A nanobody against an actinomycete YCII-related domain

The surface this nanobody covers is made of one face of a helix, the loop leading into that helix, and a neighboring patch of strands and loops. It belongs to a YCII-related domain-containing protein from Actinomycetes, and mixes hydrophobic side chains with acidic ones.

Target sequence: MKYLLLAYTSANTWTEEDVSAEEVQRICDFYAQFEKELTESGEWVGSEGLADPSHTRTVRKVGGAPVATDGPYVEAKETLVSFSIVDVASYDRAVEIAARVVDFTGETIEVRPVMQVDFGGDD

Starting nanobody: QVQLVESGGGSVQAGGSLRLSCAASGQTSGIFIVGWFRQAPGKEREGVAALWTSSGSAYYADSVKGRFTVSLDNAKNTVYLQMNSLKPEDTALYYCAALEGHEGYGPPGVTGVYWGQGTQVTVSA

Computed backbone of the complex, before any changes:
Amino acid sequence: MKYLLLAYTSANTWTEEDVSAEEVQRICDFYAQFEKELTESGEWVGSEGLADPSHTRTVRKVGGAPVATDGPYVEAKETLVSFSIVDVASYDRAVEIAARVVDFTGETIEVRPVMQVDFGGDD
Amino acid sequence: QVQLVESGGGSVQAGGSLRLSCAASGQTSGIFIVGWFRQAPGKEREGVAALWTSSGSAYYADSVKGRFTVSLDNAKNTVYLQMNSLKPEDTALYYCAALEGHEGYGPPGVTGVYWGQGTQVTVSA
Repeated sequence: MKYLLLAYTSANTWTEEDVSAEEVQRICDFYAQFEKELTESGEWVGSEGLADPSHTRTVRKVGGAPVATDGPYVEAKETLVSFSIVDVASYDRAVEIAARVVDFTGETIEVRPVMQVDFGGDD
Repeated sequence: QVQLVESGGGSVQAGGSLRLSCAASGQTSGIFIVGWFRQAPGKEREGVAALWTSSGSAYYADSVKGRFTVSLDNAKNTVYLQMNSLKPEDTALYYCAALEGHEGYGPPGVTGVYWGQGTQVTVSA
């Protein structure tokens, strides 16, 4: 069953000057092991990073017509930065995977089941 | 949306040199780190080197420091791993990985990781 993992973070001020070579290696090592395990278990579907929120436009119906405005729909202190999809046996497994990422990054992850669409039964 | 293809692997005698390439295609503008990893038979994958694409700043594992050098050719969207003074223990399948994200957010700023298929390096005694 597929689950959507939505990652949120607070903006911080670090730059590459603030991140040591050791920290970069630690990040690479984490993602190497994480992706290897989930790919080998068949639980990894994919992920996409999102552009900075300044590139966001919101489209709403106003007075019967669609209207586009700059910026996100909801002002928030935490920013949605990425989404991932995992295909796992249970919700508890999806939460376990998310918890591993939260423990490493300190970001917040929302876990939501993807609605299953079945157009033909067996295949 | 980013595809990575490694090349340049092969067989070489101890003390020899090889240069690996990691060619990136697709939407590469969000890639801020490229890393090299290797996996020997029966062992876990380990990080070898990493490069910040904006500055060219590099990190190396202790086992390869002074022997390996990572570099970037922006015009070709290609990262190189120059491997000198090769040892039999460097024998492995070598992978590149690209980290996509918002480098200003620190580790939480990593929004995606892309991997190549790997290229074999064999170093005979």

Numbering runs sequentially along each chain, with no antibody scheme. All structures and effects on binding here are computed, not measured.

At the start, the binder's CDR2 meets the target's E16, V19 and V24. Its long CDR3 stretches from the target's helix (I27, C28, Y31) across the strands (T9, G49, V81, S82) to the flanking loops. Every mutation is in the binder, and each variant is compared with the current lead, initially the starting design.

1. P107→D comes out behind in the prediction. This CDR3 proline rests against the target's W14 and I27, whereas the variant cannot be placed on the target with confidence. Aspartate puts a charge beside hydrophobic side chains and removes the ring that restrains the loop, and either could be costly.

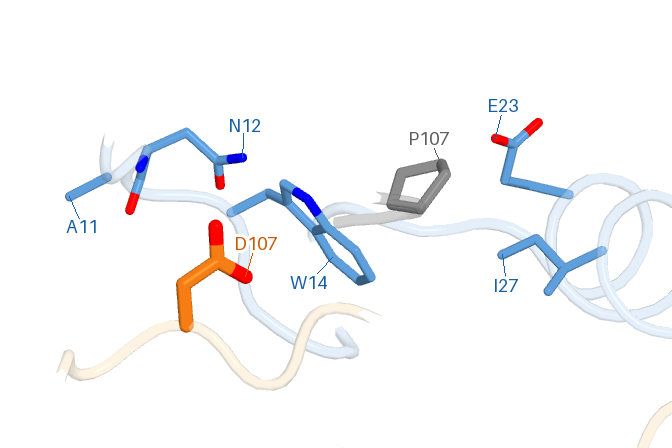
P107→D, overlaid on the earlier design's pose near the target's N12, W14 and I27, with the old side chain gray, the new one orange and target residues blue. Dashes in these pictures mark polar contacts in a single prediction; a bond that most other predictions lack is treated as absent in the text.

2. S54→G, A58→Y and L99→N together rank lower, with no reliable binding pose. In the lead, CDR2's S54 hydrogen-bonds to the target's E16, A58 has no stable contact, and CDR3's L99 lies against the target's I27 and C28. Losing the hydroxyl or making the helix contact polar could each explain the result.

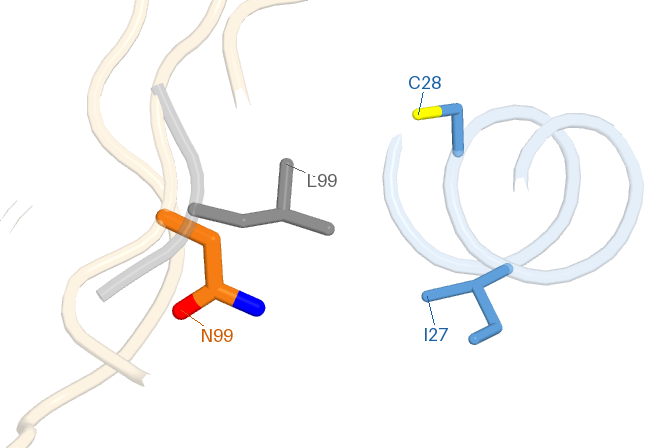
L99→N, overlaid on the earlier pose beside the target's I27 and C28.

3. With L99→R, Y105→F and G106→T, all in CDR3, the nanobody is predicted to bind worse, and its placement becomes uncertain. The lead's Y105 touches the target's T9, A11 and V81 and hydrogen-bonds through backbone to N12, while G106 grazes the target's N12 and W14. Phenylalanine keeps the ring, so the charge at 99 or a less pliable backbone at 106 may matter more, though none is tested alone.

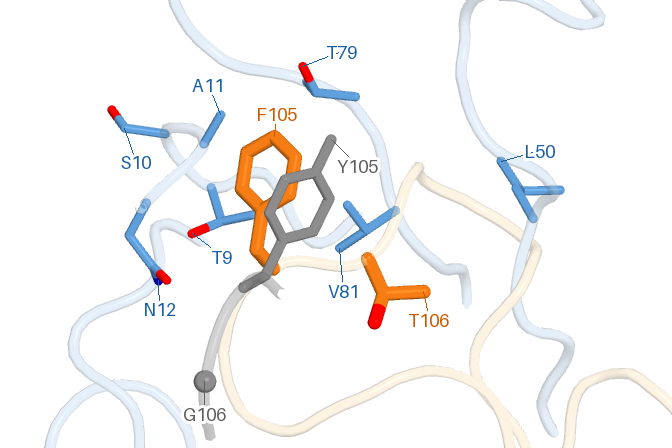
Y105→F and G106→T, overlaid on the earlier pose near the target's T9, A11, N12 and V81.

4. The combination of I33→K, L99→I and V113→N is computed to be unfavorable, and no dependable pose emerges. All three original side chains meet the target's helix: CDR1's I33 at V24, L99 at I27 and C28, and CDR3's V113 at Y31. Lysine and asparagine probably suit this nonpolar face poorly.

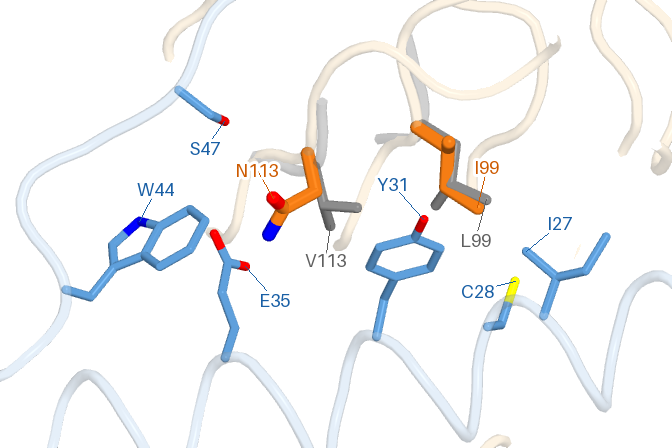
V113→N and L99→I, overlaid on the earlier pose by the target's I27, C28 and Y31.

5. I33→V with Y114→L leaves the ranking about level, so the lead stays. The smaller valine still reaches the target's V24, and CDR3 position 114 has no stable contact with either side chain. The binder's T111 loses touch with the target's S82, at no evident net cost.

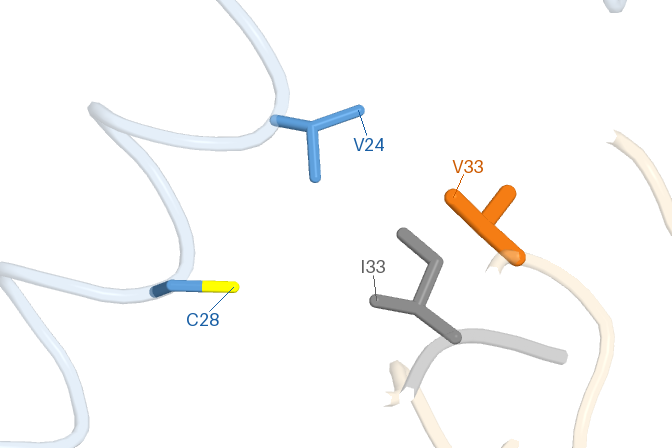
I33→V with the target's V24 and C28.

6. A58→V, L99→E and G104→E are jointly expected to reduce affinity, and the complex is no longer modelled with confidence. In the lead, A58 holds no contact and CDR3's G104 only brushes the target's N12. A carboxylate at 99 would face the target's nonpolar I27 and C28, and extra negative charge may be unwelcome on an already acidic target.

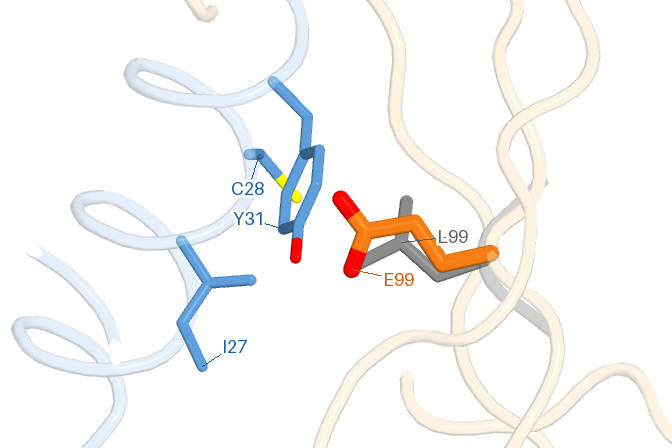
L99→E, overlaid on the earlier pose next to the target's I27, C28 and Y31.

7. The variant with I33→D, S55→T and L99→V ranks lower and has no trustworthy pose. Threonine retains the kind of hydroxyl with which CDR2's S55 bonds to the target's E16, but aspartate brings charge toward the target's V24 and valine shortens the reach to I27 and C28. Every replacement of L99 so far has fared badly, though always alongside other mutations.

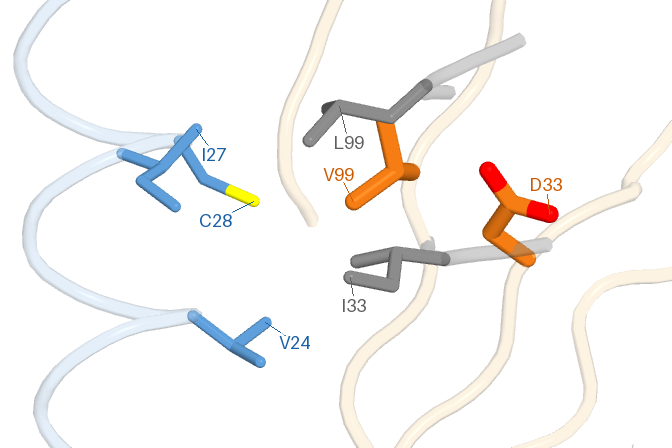
L99→V and I33→D with the target's V24, I27 and C28.

8. S54→Y plus E103→M falls behind in the prediction, again without a settled pose. Tyrosine is far bulkier than the serine that bonds to the target's E16 and may not fit there. CDR3's E103 only skims the target's W14, so its contacts say little about methionine's part.

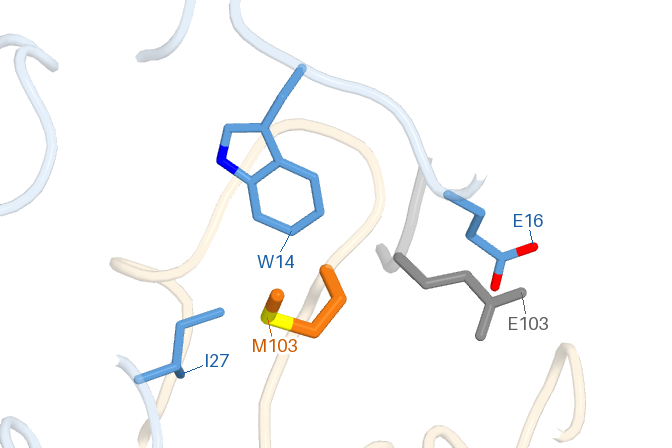
E103→M near the target's W14, E16 and I27.

9. G104→N with P108→G comes out ahead in the prediction and becomes the current lead. Position 104, which only brushed the target's N12, now forms a backbone-to-backbone hydrogen bond with it. Glycine at 108 gives up most of proline's contact with the target's T9, T105 and E107, while the binder's I33 gains the target's W14. CDR3 may be settling into a better shape, but neither mutation can be credited separately.

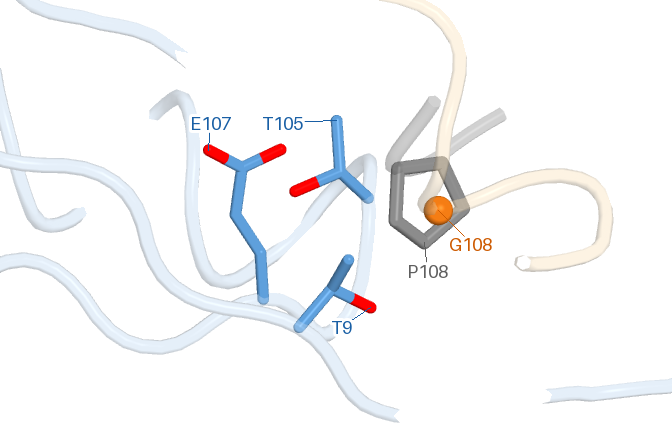
P108→G with the target's T9, T105 and E107.

10. Pairing I33→F with P107→L is computed to be unfavorable. Phenylalanine keeps the target's V24 but exchanges W14 for V19. Leucine leaves the target's W14 and D18, proline's partners in this lead, for I27, F104 and T105. The binder's A50 and L99 also lose the target's V24, and its V110 loses I27, suggesting that the two larger side chains together disturb the fit along the helix.

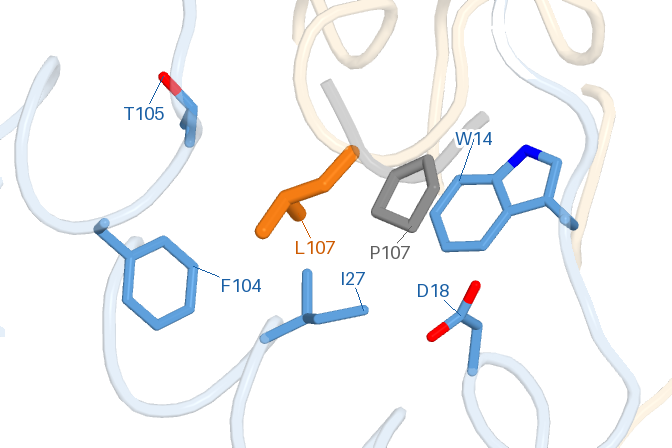
P107→L among the target's W14, D18, I27, F104 and T105.

11. H102→F alone is predicted to bind worse. This CDR3 histidine hydrogen-bonds to the backbone of the target's L50 and nestles against A51, D52 and V81. Phenylalanine touches all of these residues but cannot make the bond, and the binder's T111 slips off the target's S82. The site appears to need a polar ring atom as well as a flat shape.

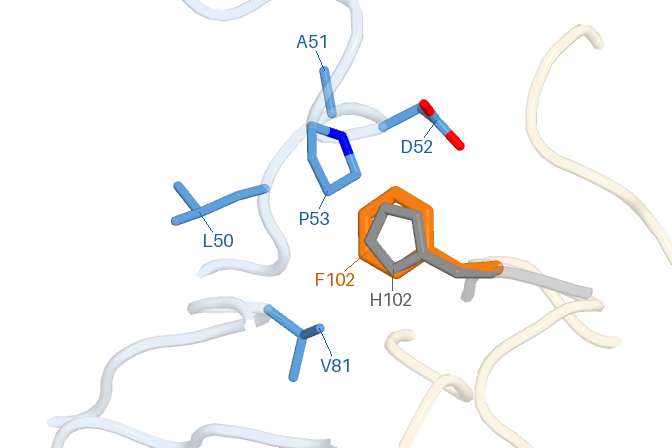
H102→F with the target's L50, A51, D52 and V81.

12. W52→Y and Y59→V, both in CDR2, make no clear difference to the ranking and are not kept. Tyrosine at 52 loses tryptophan's contact with the target's W14, but stays against V19 and hydrogen-bonds to its backbone. Position 59 shifts from the target's E16 and V19 to S20. Gains and losses may roughly cancel.

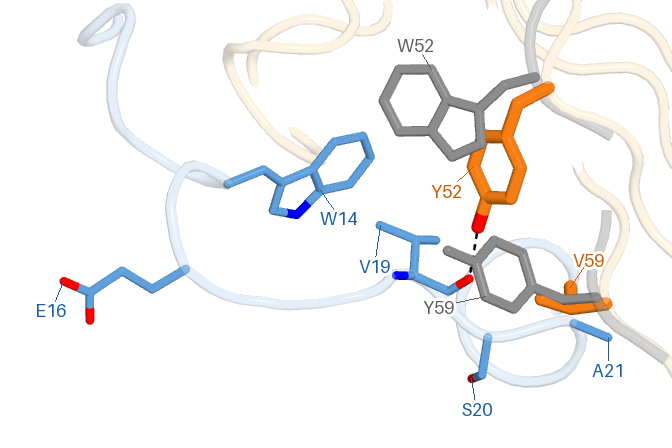
Y59→V and W52→Y near the target's W14, E16, V19 and S20.

13. Y59→E also scores about even in the prediction, and the lead is unchanged. The ring's contact with the target's E16 and V19 gives way to glancing contacts with E16, E17 and V19 through A21. That even an acid is tolerated beside these glutamates suggests position 59 contributes little in this lead.

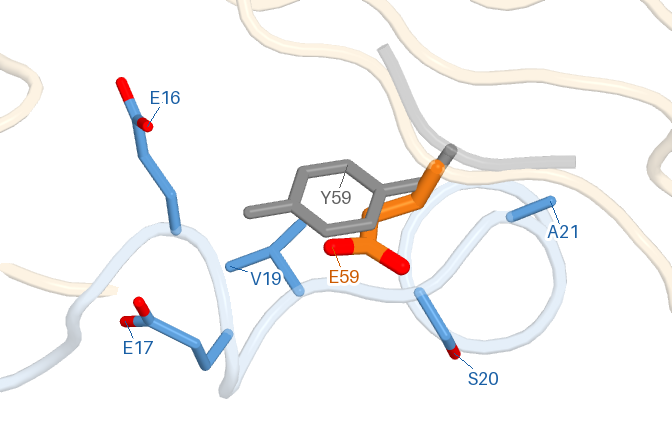
Y59→E beside the target's E16, E17, V19, S20 and A21.

14. E100→A, E103→D and G106→K, all in CDR3, are together expected to reduce affinity. Position 100 has no stable contact before or after, and 103 keeps a backbone hydrogen bond with the target's W14. Lysine preserves glycine's backbone bond with the target's N12, adds further bonding there, leans on W14 and forms a salt bridge with D18. However, the binder's P107 loses the target's W14, and V110 loses its backbone hydrogen bond to the target's Y31. These losses may outweigh the new contacts.

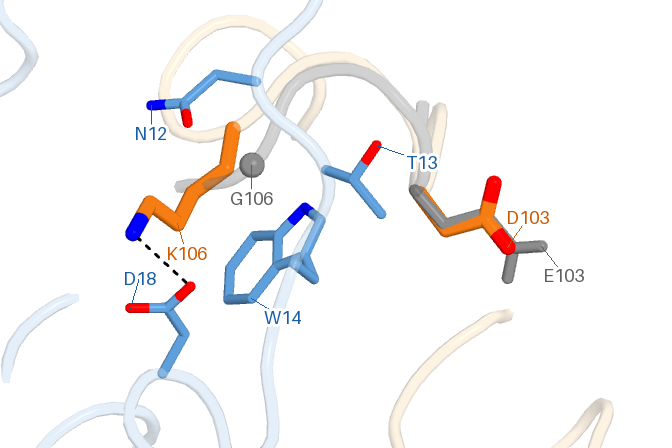
G106→K and E103→D with the target's N12, W14 and D18.

15. G112→R ranks higher and takes over as the current lead. Glycine at this CDR3 position has no stable contact, whereas arginine hydrogen-bonds to the backbone of the target's S47 and forms a salt bridge with E48. As the only mutation, it earns the credit, probably because its long, positive side chain reaches both groups on this strand without displacing other contacts.

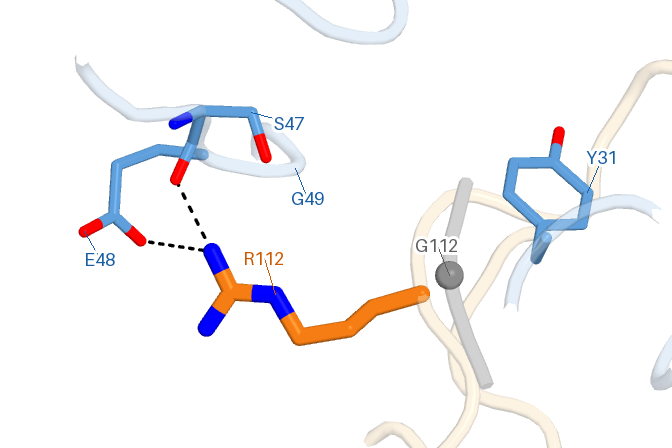
G112→R with the target's Y31, S47, E48 and G49.

16. P107→S is predicted to weaken binding. Proline sits against the target's W14 and D18, while serine makes only faint contact with W14, I27, F104 and T105. Like the earlier aspartate result, this suggests that a small polar side chain serves this largely hydrophobic spot poorly.

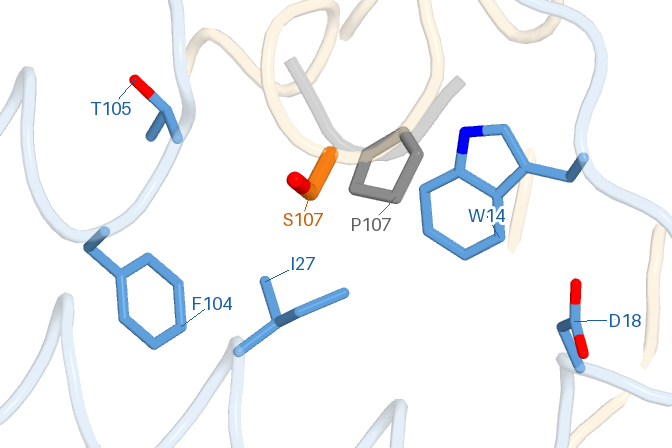
P107→S among the target's W14, D18, I27, F104 and T105.

17. W52→R is computed to be roughly neutral and is not carried forward. Tryptophan's contact with the target's W14 and V19 is replaced by a hydrogen bond to the W14 backbone and a salt bridge with E16. The binder's Y59 also gains a hydrogen bond to the target's E16. Polar bonding seems to compensate for the lost ring without surpassing it.

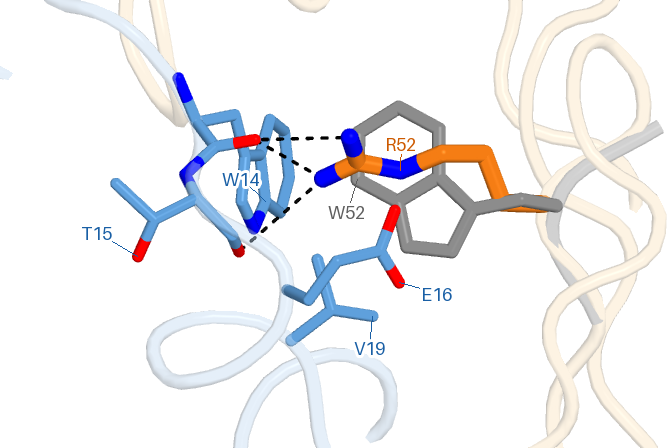
W52→R with the target's W14, E16 and V19.

18. A50→G, S57→K and P107→L together are expected to enhance affinity, and this variant becomes the lead. In CDR2, glycine gives up alanine's contact with the target's V24, and lysine lies against the target's E16, where serine had no stable partner. Leucine again trades the target's W14 and D18 for I27, F104 and T105. The binder's L99 loses the target's V24, but its Y59 gains A21 and V24, perhaps using room freed at 50. Leucine makes the same contacts in the lower-ranked variant 10, so its value may depend on the surrounding residues, and no single mutation can claim this gain.

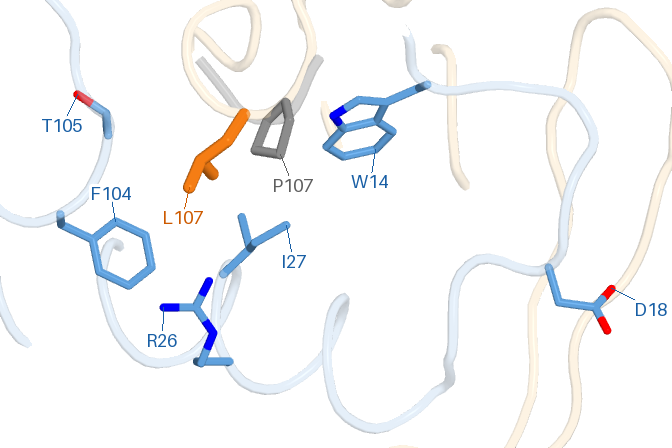
P107→L near the target's W14, D18, R26, I27, F104 and T105.

The best design overall is variant 18, carrying A50→G, S57→K, G104→N, P107→L, P108→G and G112→R. It ranks far above the start, although its predicted interface is only moderately confident.

Final nanobody: QVQLVESGGGSVQAGGSLRLSCAASGQTSGIFIVGWFRQAPGKEREGVAGLWTSSGKAYYADSVKGRFTVSLDNAKNTVYLQMNSLKPEDTALYYCAALEGHENYGLGGVTRVYWGQGTQVTVSA

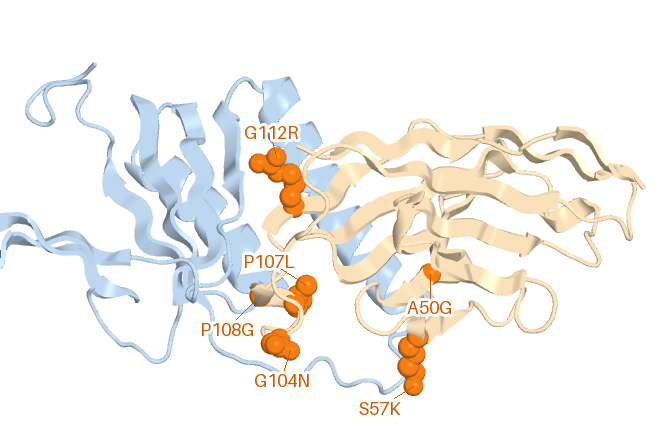
The final complex, with the target pale blue, the binder pale orange and the side chains that differ from the start as orange spheres.

On this target, the predictions favor hydrophobic cover for the helix. In the final model, the binder's F37, Y59, L99, L107, V110, V113 and W115 together cover the target's V24, I27, C28 and Y31, and framework R45 adds a salt bridge with the target's D29. The binder's F32, I33 and W52 gather around the target's W14, and its Y105 and T111 lie on the target's strands.

They also favor well-placed polar anchors in CDR3: histidine at 102 for the target's L50 backbone, and arginine at 112 for the target's S47 and E48. These two have the clearest support, from single mutations. The backbone bond from position 104 to the target's N12 accompanies a gain but is not isolated. Position 107 does best with a nonpolar side chain, either proline or, in the final context, leucine. Positions 52 and 59 tolerate varied chemistry in the leads tested.

The predictions argue against small polar or acidic residues at 107 and a ring unable to hydrogen-bond at 102. Less firmly, since these mutations come only in combinations, they disfavor replacing L99 or S54, placing charge at 33 and making 113 polar. A new salt bridge is not enough by itself: the one at 112 improves the ranking, the one at 52 breaks even, and the one at 106 belongs to a variant that ranks lower.